Side-chain preferences of a nanobody modelled against a Cytophagales plasmid stabilization protein

The starting design was a 121-residue nanobody that sat across two surfaces of a plasmid stabilization protein from Cytophagales, with CDR2 against the target's helices and CDR3 along its N-terminal strand. All structures and binding outcomes described here were predicted computationally, and none was measured.

Target sequence: MARVIWNKRASKQLQELQEYLEQEFGINTAKTFTERLFKFLDLLFKYSHIGTLENKTEDIRGFLLHRHTTIIYKVKQDSIYILSLFDNRQGPDKKKA

Starting binder sequence: QGQLVESGGGLVQPGGSLRLSCADAGDTFSKSVLAWYRQAPGKERELVARIISKGYTGYADFVKGRFTISRDNAKSTLYLQMNSLKPEDTAMYYCARETLSVDPSDDSDYWGQGTRVTVSA

The predicted pose of the binder on its target:
Amino acid sequence: MARVIWNKRASKQLQELQEYLEQEFGINTAKTFTERLFKFLDLLFKYSHIGTLENKTEDIRGFLLHRHTTIIYKVKQDSIYILSLFDNRQGPDKKKA
Amino acid sequence: QGQLVESGGGLVQPGGSLRLSCADAGDTFSKSVLAWYRQAPGKERELVARIISKGYTGYADFVKGRFTISRDNAKSTLYLQMNSLKPEDTAMYYCARETLSVDPSDDSDYWGQGTRVTVSA
């Protein structure tokens, strides 16, 4: 059975991004982002390979969820680990797990 | 982390309603990504709904507005209001904590024991 597990870093980044979206663009924008994120998580159970391979040894993948937001994840056994959420404008070192 | 304890399941007729509760004795409730899953006999466990720390929610397509996930941080309790119940909603319903636990191989840190919902005439 597939499980979704958020590491501590990704959980914090999700909260920070949603606070940012709500403050800057309003609750509807934050809601729409959240719905898009949850829909993507549902797709990962069927198509875990759709992300770009970022680290071959650890099988870490990235996917551009929306215009500026990338999700970093890996699949291990029956679990999908959400490692990071970051804004593409912040640069490459922000996407490291 | 505290234990997750589900309640509120039972037998109900088609079209009826039930409210499920999930008590979390831990102190991380308000920070967690929480979810309801369900498992019908002979089927894989599937997502029903998610709610995050800010209260934003998402639902599986089959819910179609019939179920509402909510949380009460003061009571450290997660809810699932289920309306317009159908026989295909018959399943064991599990509360889940999707935040990384101390031991991810220990299912008791991720799932509760479940509460049974049966929808039949």

Residues are numbered sequentially along each chain, without an antibody numbering scheme. Binder R50, I52, K54 and Y56 faced the helices, while binder E98, L100 and Y110 hydrogen-bonded to the backbone of the strand. Each mutant was made from, and compared with, the best design up to that point, termed the baseline.

The first mutation, Y56P, replaced a CDR2 tyrosine that lay against target Q18, I27, A30, K31 and T34 and hydrogen-bonded to E22. Predicted target engagement fell far below the baseline, and the mutant could not be placed reliably. Proline has neither the aromatic ring nor the hydroxyl, and its restricted backbone may also have distorted the loop.

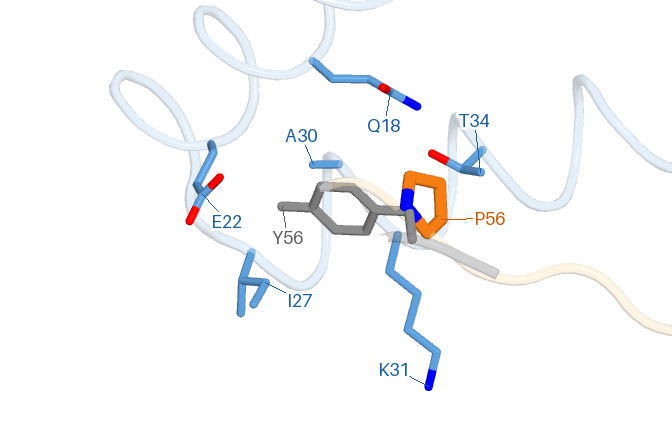
Y56P overlaid on the earlier pose, with the old side chain gray, the new one orange, and target Q18, E22, I27, A30, K31 and T34 blue. Each close-up shows one of several predicted models, with close polar atoms joined by dashes; the discussion ignores those that don't recur across predictions.

Y110K altered a CDR3 tyrosine that rested on target R3 and I5 and hydrogen-bonded to the V4 backbone. The complex was predicted to form about as readily as before, and the mutation was not kept. The lysine only grazed target R3, and binder P104 lost its backbone hydrogen bond to that residue. The contacts did not explain why these losses were tolerated.

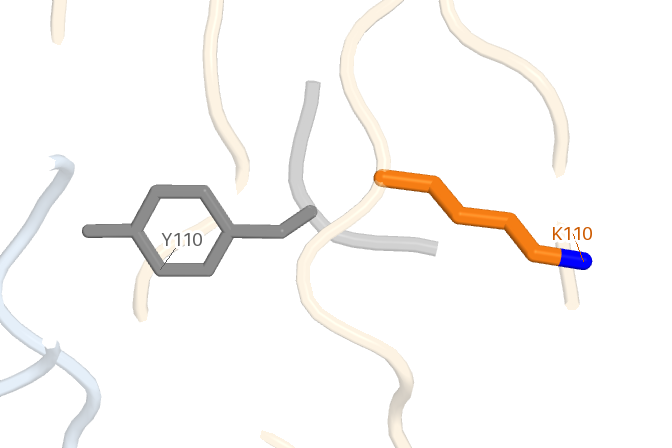
Y110K, with the old binder overlaid on the new pose.

G58E put an acidic side chain on a CDR2 glycine that just brushed target F38. The modelled grip loosened greatly, and no dependable binding arrangement emerged. The position may have had little room for a side chain, or may have needed the backbone freedom of glycine.

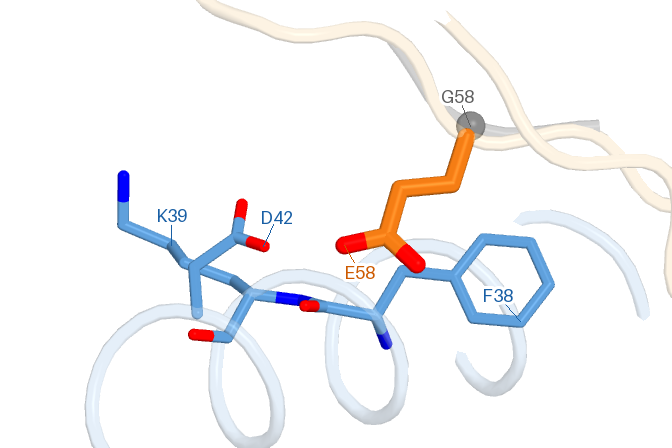
G58E overlaid on the earlier pose, with target F38, K39 and D42.

R50W exchanged a CDR2 arginine that lay across target F38 and L41 and formed a salt bridge with D42. With tryptophan in place, the binder was predicted to underperform the baseline by a wide margin, and its placement became uncertain. Arginine probably suited this site because its aliphatic stem could cover hydrophobic residues while its charged tip reached the neighbouring acid.

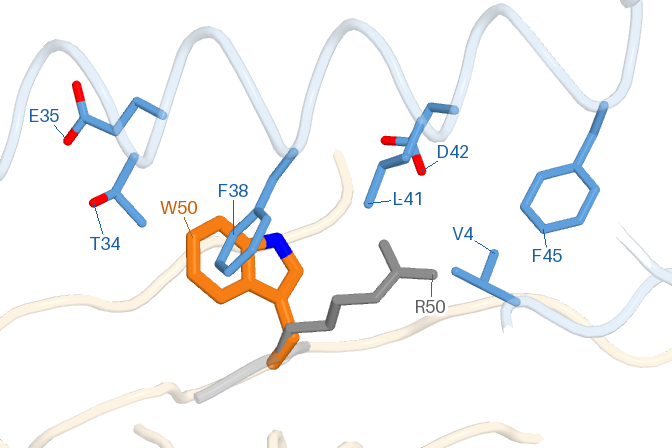
R50W overlaid on the earlier pose, among target residues including F38, L41 and D42.

In CDR3, E98W changed a residue that contacted target V4 and paired backbone to backbone with W6. Computed engagement was sharply reduced, with no convincing pose. Although a backbone hydrogen bond requires no particular side chain, the bulky indole may have kept the two chains from approaching closely enough to pair.

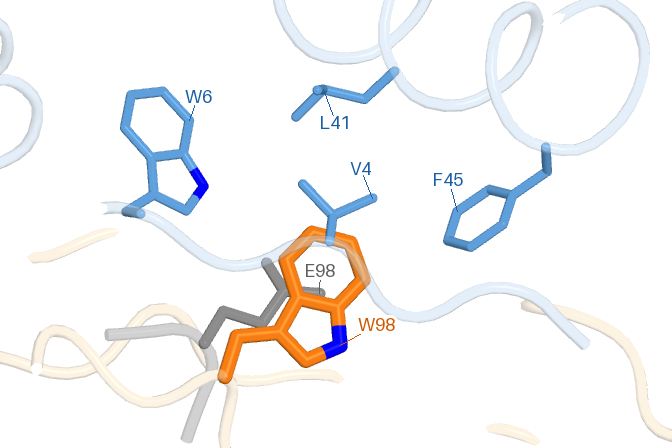
E98W with target V4, W6, L41 and F45.

G58I placed a branched hydrophobic side chain at the glycine beside target F38. The complex was expected to form far less readily, and its geometry could not be assigned with confidence. Since isoleucine fared like glutamate, size or backbone conformation seemed a likelier cause than charge.

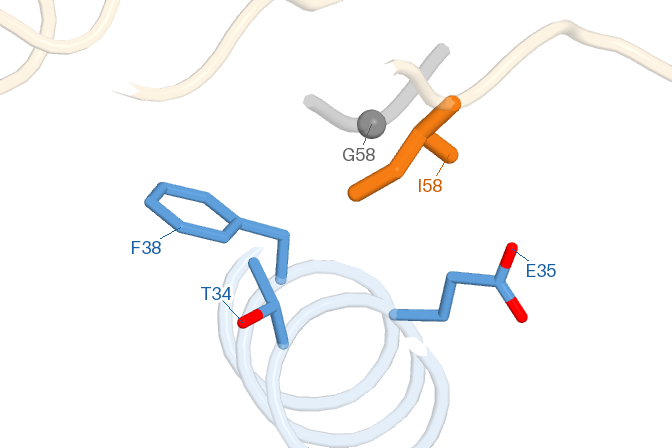
G58I with target T34, E35 and F38.

T99Y enlarged a CDR3 threonine that made only glancing contact with target I5, W6 and S11. The predicted grip tightened greatly, and this mutant became the baseline. The tyrosine settled against target K8 and S11, while binder Y37, Y56 and L100 gained packing against target F45, E22 and Y81, respectively. The ring probably covered a surface that threonine was too short to reach, and may have adjusted the seating of the whole binder.

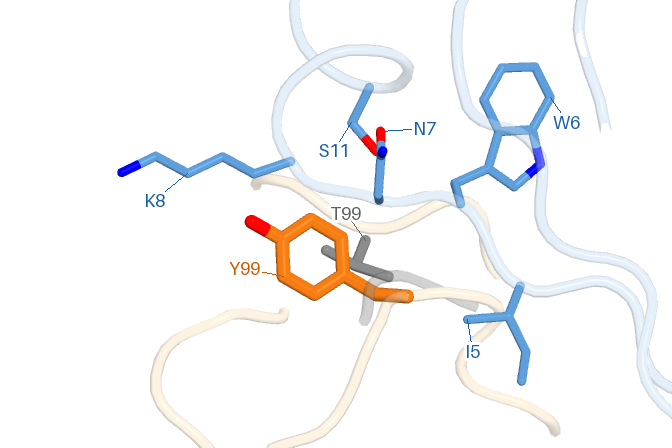
T99Y with target I5, W6, N7, K8 and S11.

K54Y replaced a CDR2 lysine that, in the new baseline, ran along target Q18 and E19 and formed a salt bridge with E22. The mutant was predicted to underperform that baseline. The tyrosine contacted target Q15 instead, binder Y56 traded packing on target E22 for I27, and binder Y37 left target F45. A neutral ring was presumably a poorer partner than a cation for this acidic stretch of helix.

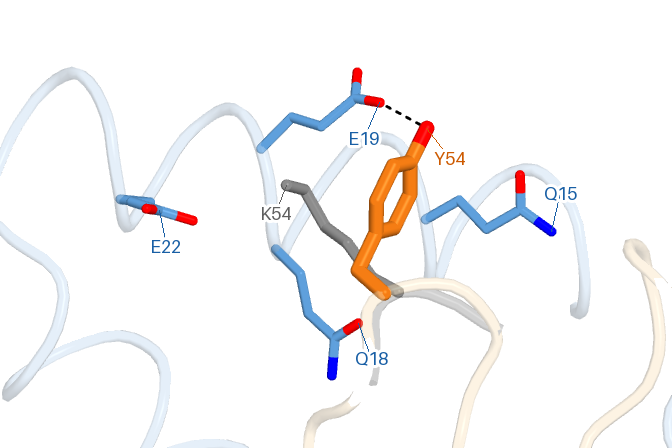
K54Y with target Q15, Q18, E19 and E22.

L100F altered the CDR3 leucine that nestled against target I5, N7 and Y81 and shared a backbone hydrogen bond with W6. Predicted engagement was reduced. Phenylalanine kept the hydrogen bond and the N7 contact but exchanged I5 and Y81 for K8. Binder Y37 and Y110 also lost packing against target F45 and V4, respectively. The flat ring seemingly fitted the space by I5 and Y81 less well than leucine.

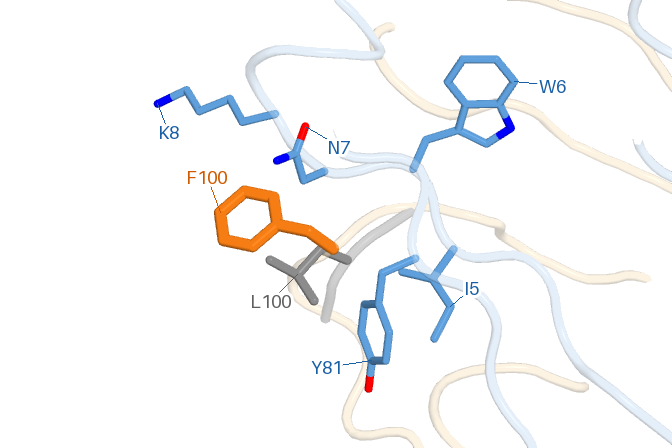
L100F with target I5, W6, N7, K8 and Y81.

L34M changed a CDR1 residue with no persistent target contact. The complex was predicted to form more readily, and the mutation joined T99Y in the baseline. Methionine made no steady contact either, and binder Y37 and Y56 lost their packing against target F45 and E22, respectively. The contacts therefore did not account for the gain, though altered packing within the nanobody was one possibility.

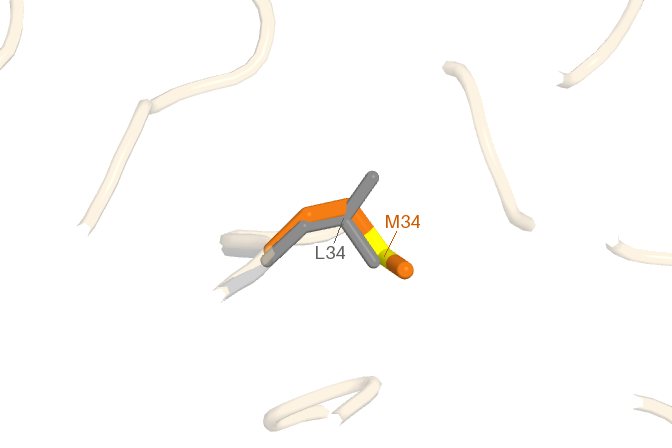
L34M shown within the binder.

G58V introduced valine at the glycine that still lightly touched target F38. The computed grip loosened markedly. Valine did contact target T34, E35 and F38, and binder Y37 and K54 reached target M1 and E19. However, binder R50 lost target L41, binder I52 lost target Q18, and binder P104 lost its hydrogen bond to target R3. The added bulk may have displaced the binder, consistent with the other substitutions here.

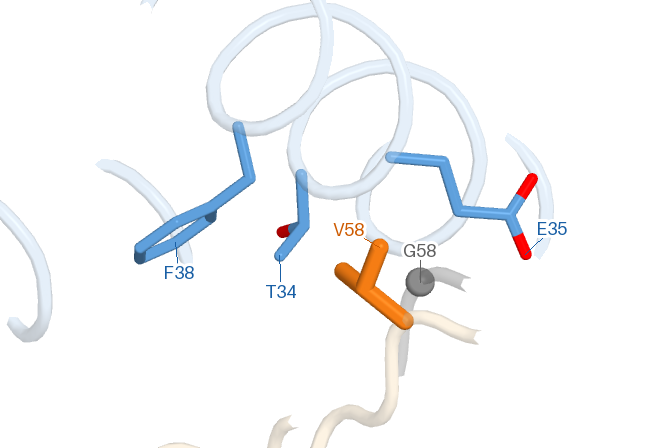
G58V with target T34, E35 and F38.

S53A removed the hydroxyl from a CDR2 serine that skimmed target Q15. In the prediction the mutant roughly matched the baseline, and serine was retained. Alanine had no lasting target contact, while binder K54 picked up target E19. The hydroxyl apparently contributed little.

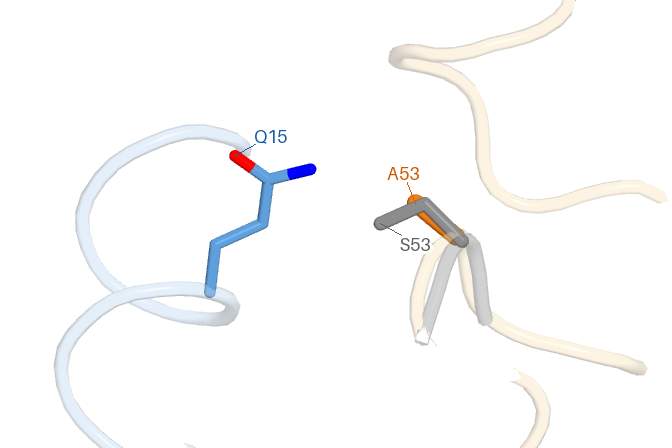
S53A with target Q15.

Y110G deleted the side chain that covered target R3 and I5 and hydrogen-bonded to the V4 backbone. Modelled engagement dropped steeply. Glycine barely reached target R3, and binder L100 came away from target Y81. Because lysine had been tolerated despite losing the same direct contacts, albeit in an earlier baseline, the cost may have come from a wider disturbance of CDR3.

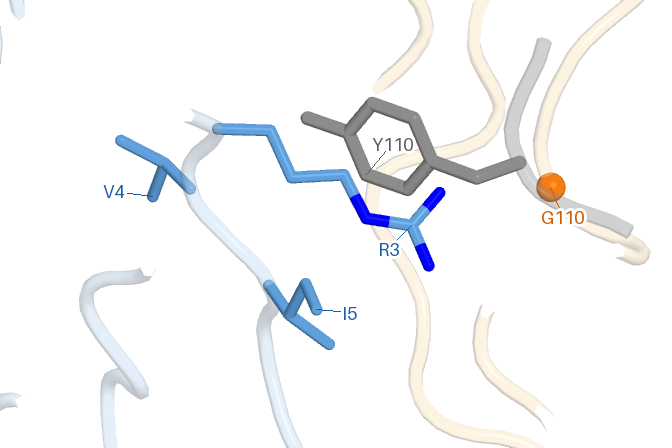
Y110G with target R3, V4 and I5.

Y110W presented a larger ring to the same stretch of target strand. The complex was expected to form much less readily. Tryptophan stayed on target R3 and I5 without the V4 hydrogen bond, binder Y37 gained target M1, and binder L100 again lost target Y81. The missing hydrogen bond was an incomplete explanation, since lysine also lacked it. Both glycine and tryptophan may have upset the Y81 packing that appeared only with T99Y.

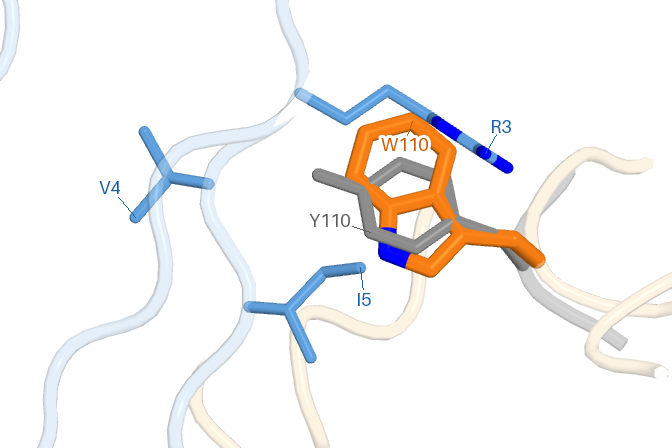
Y110W with target R3, V4 and I5.

I52Q put a polar residue at a CDR2 position that pressed against target L14, Q18 and F38. The mutant was predicted to fall far short of the baseline. Glutamine kept L14 and Q18, even hydrogen-bonding to the latter, but lost F38. Binder K31 gained a backbone hydrogen bond to target S11, and binder K54 reached target Q15 and E19. These additions probably could not offset placing an amide on a hydrophobic patch.

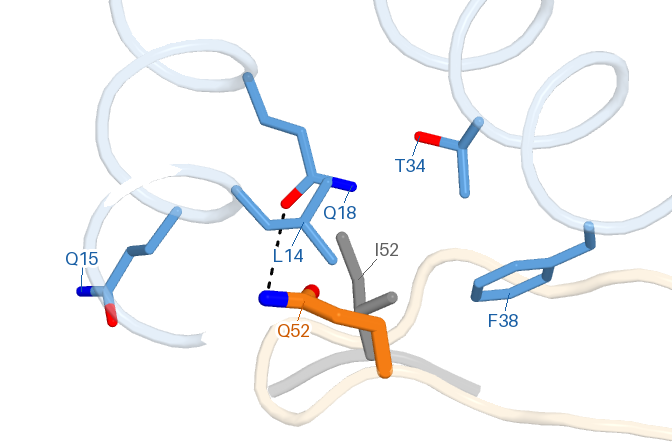
I52Q with target L14, Q15, Q18, T34 and F38.

I51L moved the branch point of a CDR2 side chain in marginal contact with target F38. Predicted engagement was greatly reduced. Leucine made no steady target contact, but so small a change did not explain the size of the effect. Isoleucine may have supported the conformation of its binder neighbours, R50 and I52.

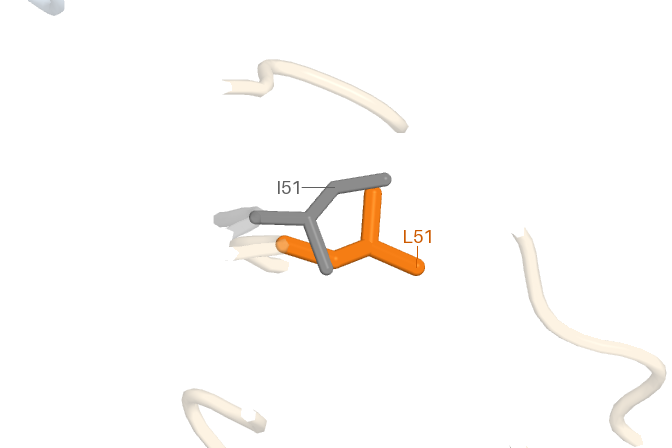
I51L shown within the binder.

R50D reversed the charge of the residue that spanned target F38 and L41 and paired with D42. The complex was predicted to form far less readily, and no reliable pose was obtained. Aspartate was probably too short to cover the hydrophobic pair and was repelled by D42. Like tryptophan, it could not supply the salt bridge.

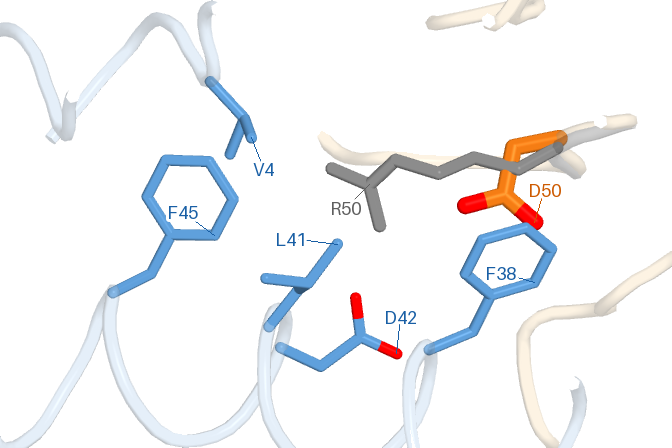
R50D overlaid on the earlier pose, with target V4, F38, L41, D42 and F45.

Y56W enlarged the tyrosine that now lay on target Q18, A30, K31 and T34 and hydrogen-bonded to E22. The modelled grip became much looser. Tryptophan contacted target Q18, I27, A30 and K31 but lost T34 and the E22 bond, while binder P104 gained target Y81. Together with the proline mutant, this suggested that the site favored both the shape and the hydroxyl of tyrosine.

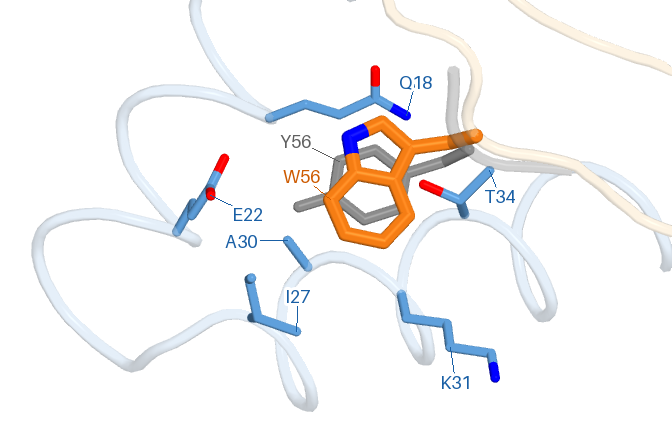
Y56W with target Q18, E22, I27, A30, K31 and T34.

D107S neutralized a CDR3 aspartate that formed a salt bridge with target R3. The mutant was predicted to bind about as well as the baseline and was not carried forward. Serine scarcely touched R3, so the bridge seemed dispensable, as ion pairs exposed to water often are.

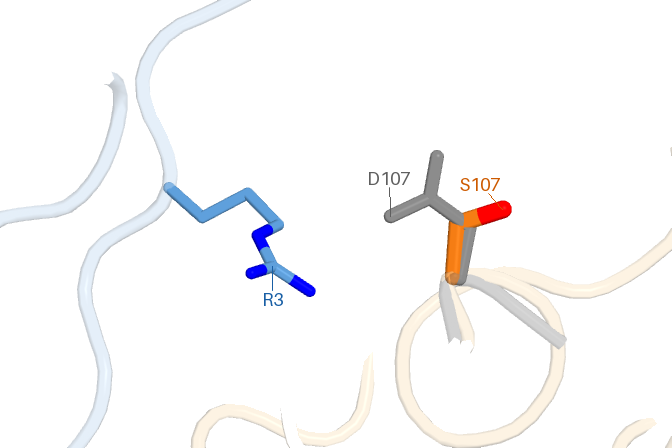
D107S with target R3.

The best design overall carried T99Y and L34M. Its predicted binding ranked far above that of the starting design, and its interface was modelled with moderate confidence. That interface also included a salt bridge from binder framework residue D61 to target K39.

Final binder sequence: QGQLVESGGGLVQPGGSLRLSCADAGDTFSKSVMAWYRQAPGKERELVARIISKGYTGYADFVKGRFTISRDNAKSTLYLQMNSLKPEDTAMYYCAREYLSVDPSDDSDYWGQGTRVTVSA

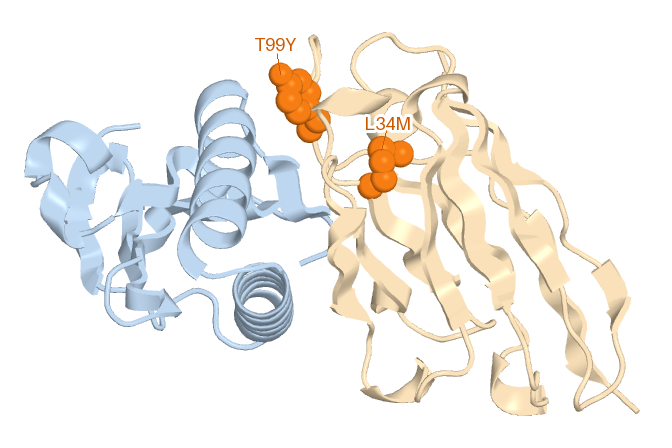
The final complex, with the target pale blue, the binder pale orange, and the side chains of binder M34 and Y99 as orange spheres.

Taken together, the predictions favored a binder that held both the helices and the N-terminal strand of the target. On the helices, they favored a long cation at binder position 50 for target F38, L41 and D42, a hydrophobic residue at 52 for target L14 and F38, and lysine at 54 with tyrosine at 56 around target E22. Glycine at 58 and isoleucine at 51 were best preserved despite their minimal contact, whereas the hydroxyl at 53 mattered little.

Along the strand, the predictions favored backbone pairing of binder positions 98 and 100 with target W6, tyrosine at 99 reaching target K8 and S11, and leucine at 100 against target I5 and Y81. Tyrosine was the safest choice at 110, although lysine was tolerated in the starting design, and the charge at 107 was optional. Away from the interface, methionine was preferred to leucine at 34. The changes to avoid were added bulk at 58, larger aromatic rings at 56, 98, 100 or 110, proline at 56, glycine at 110, a polar amide at 52, and loss of the positive charge at 50 or 54.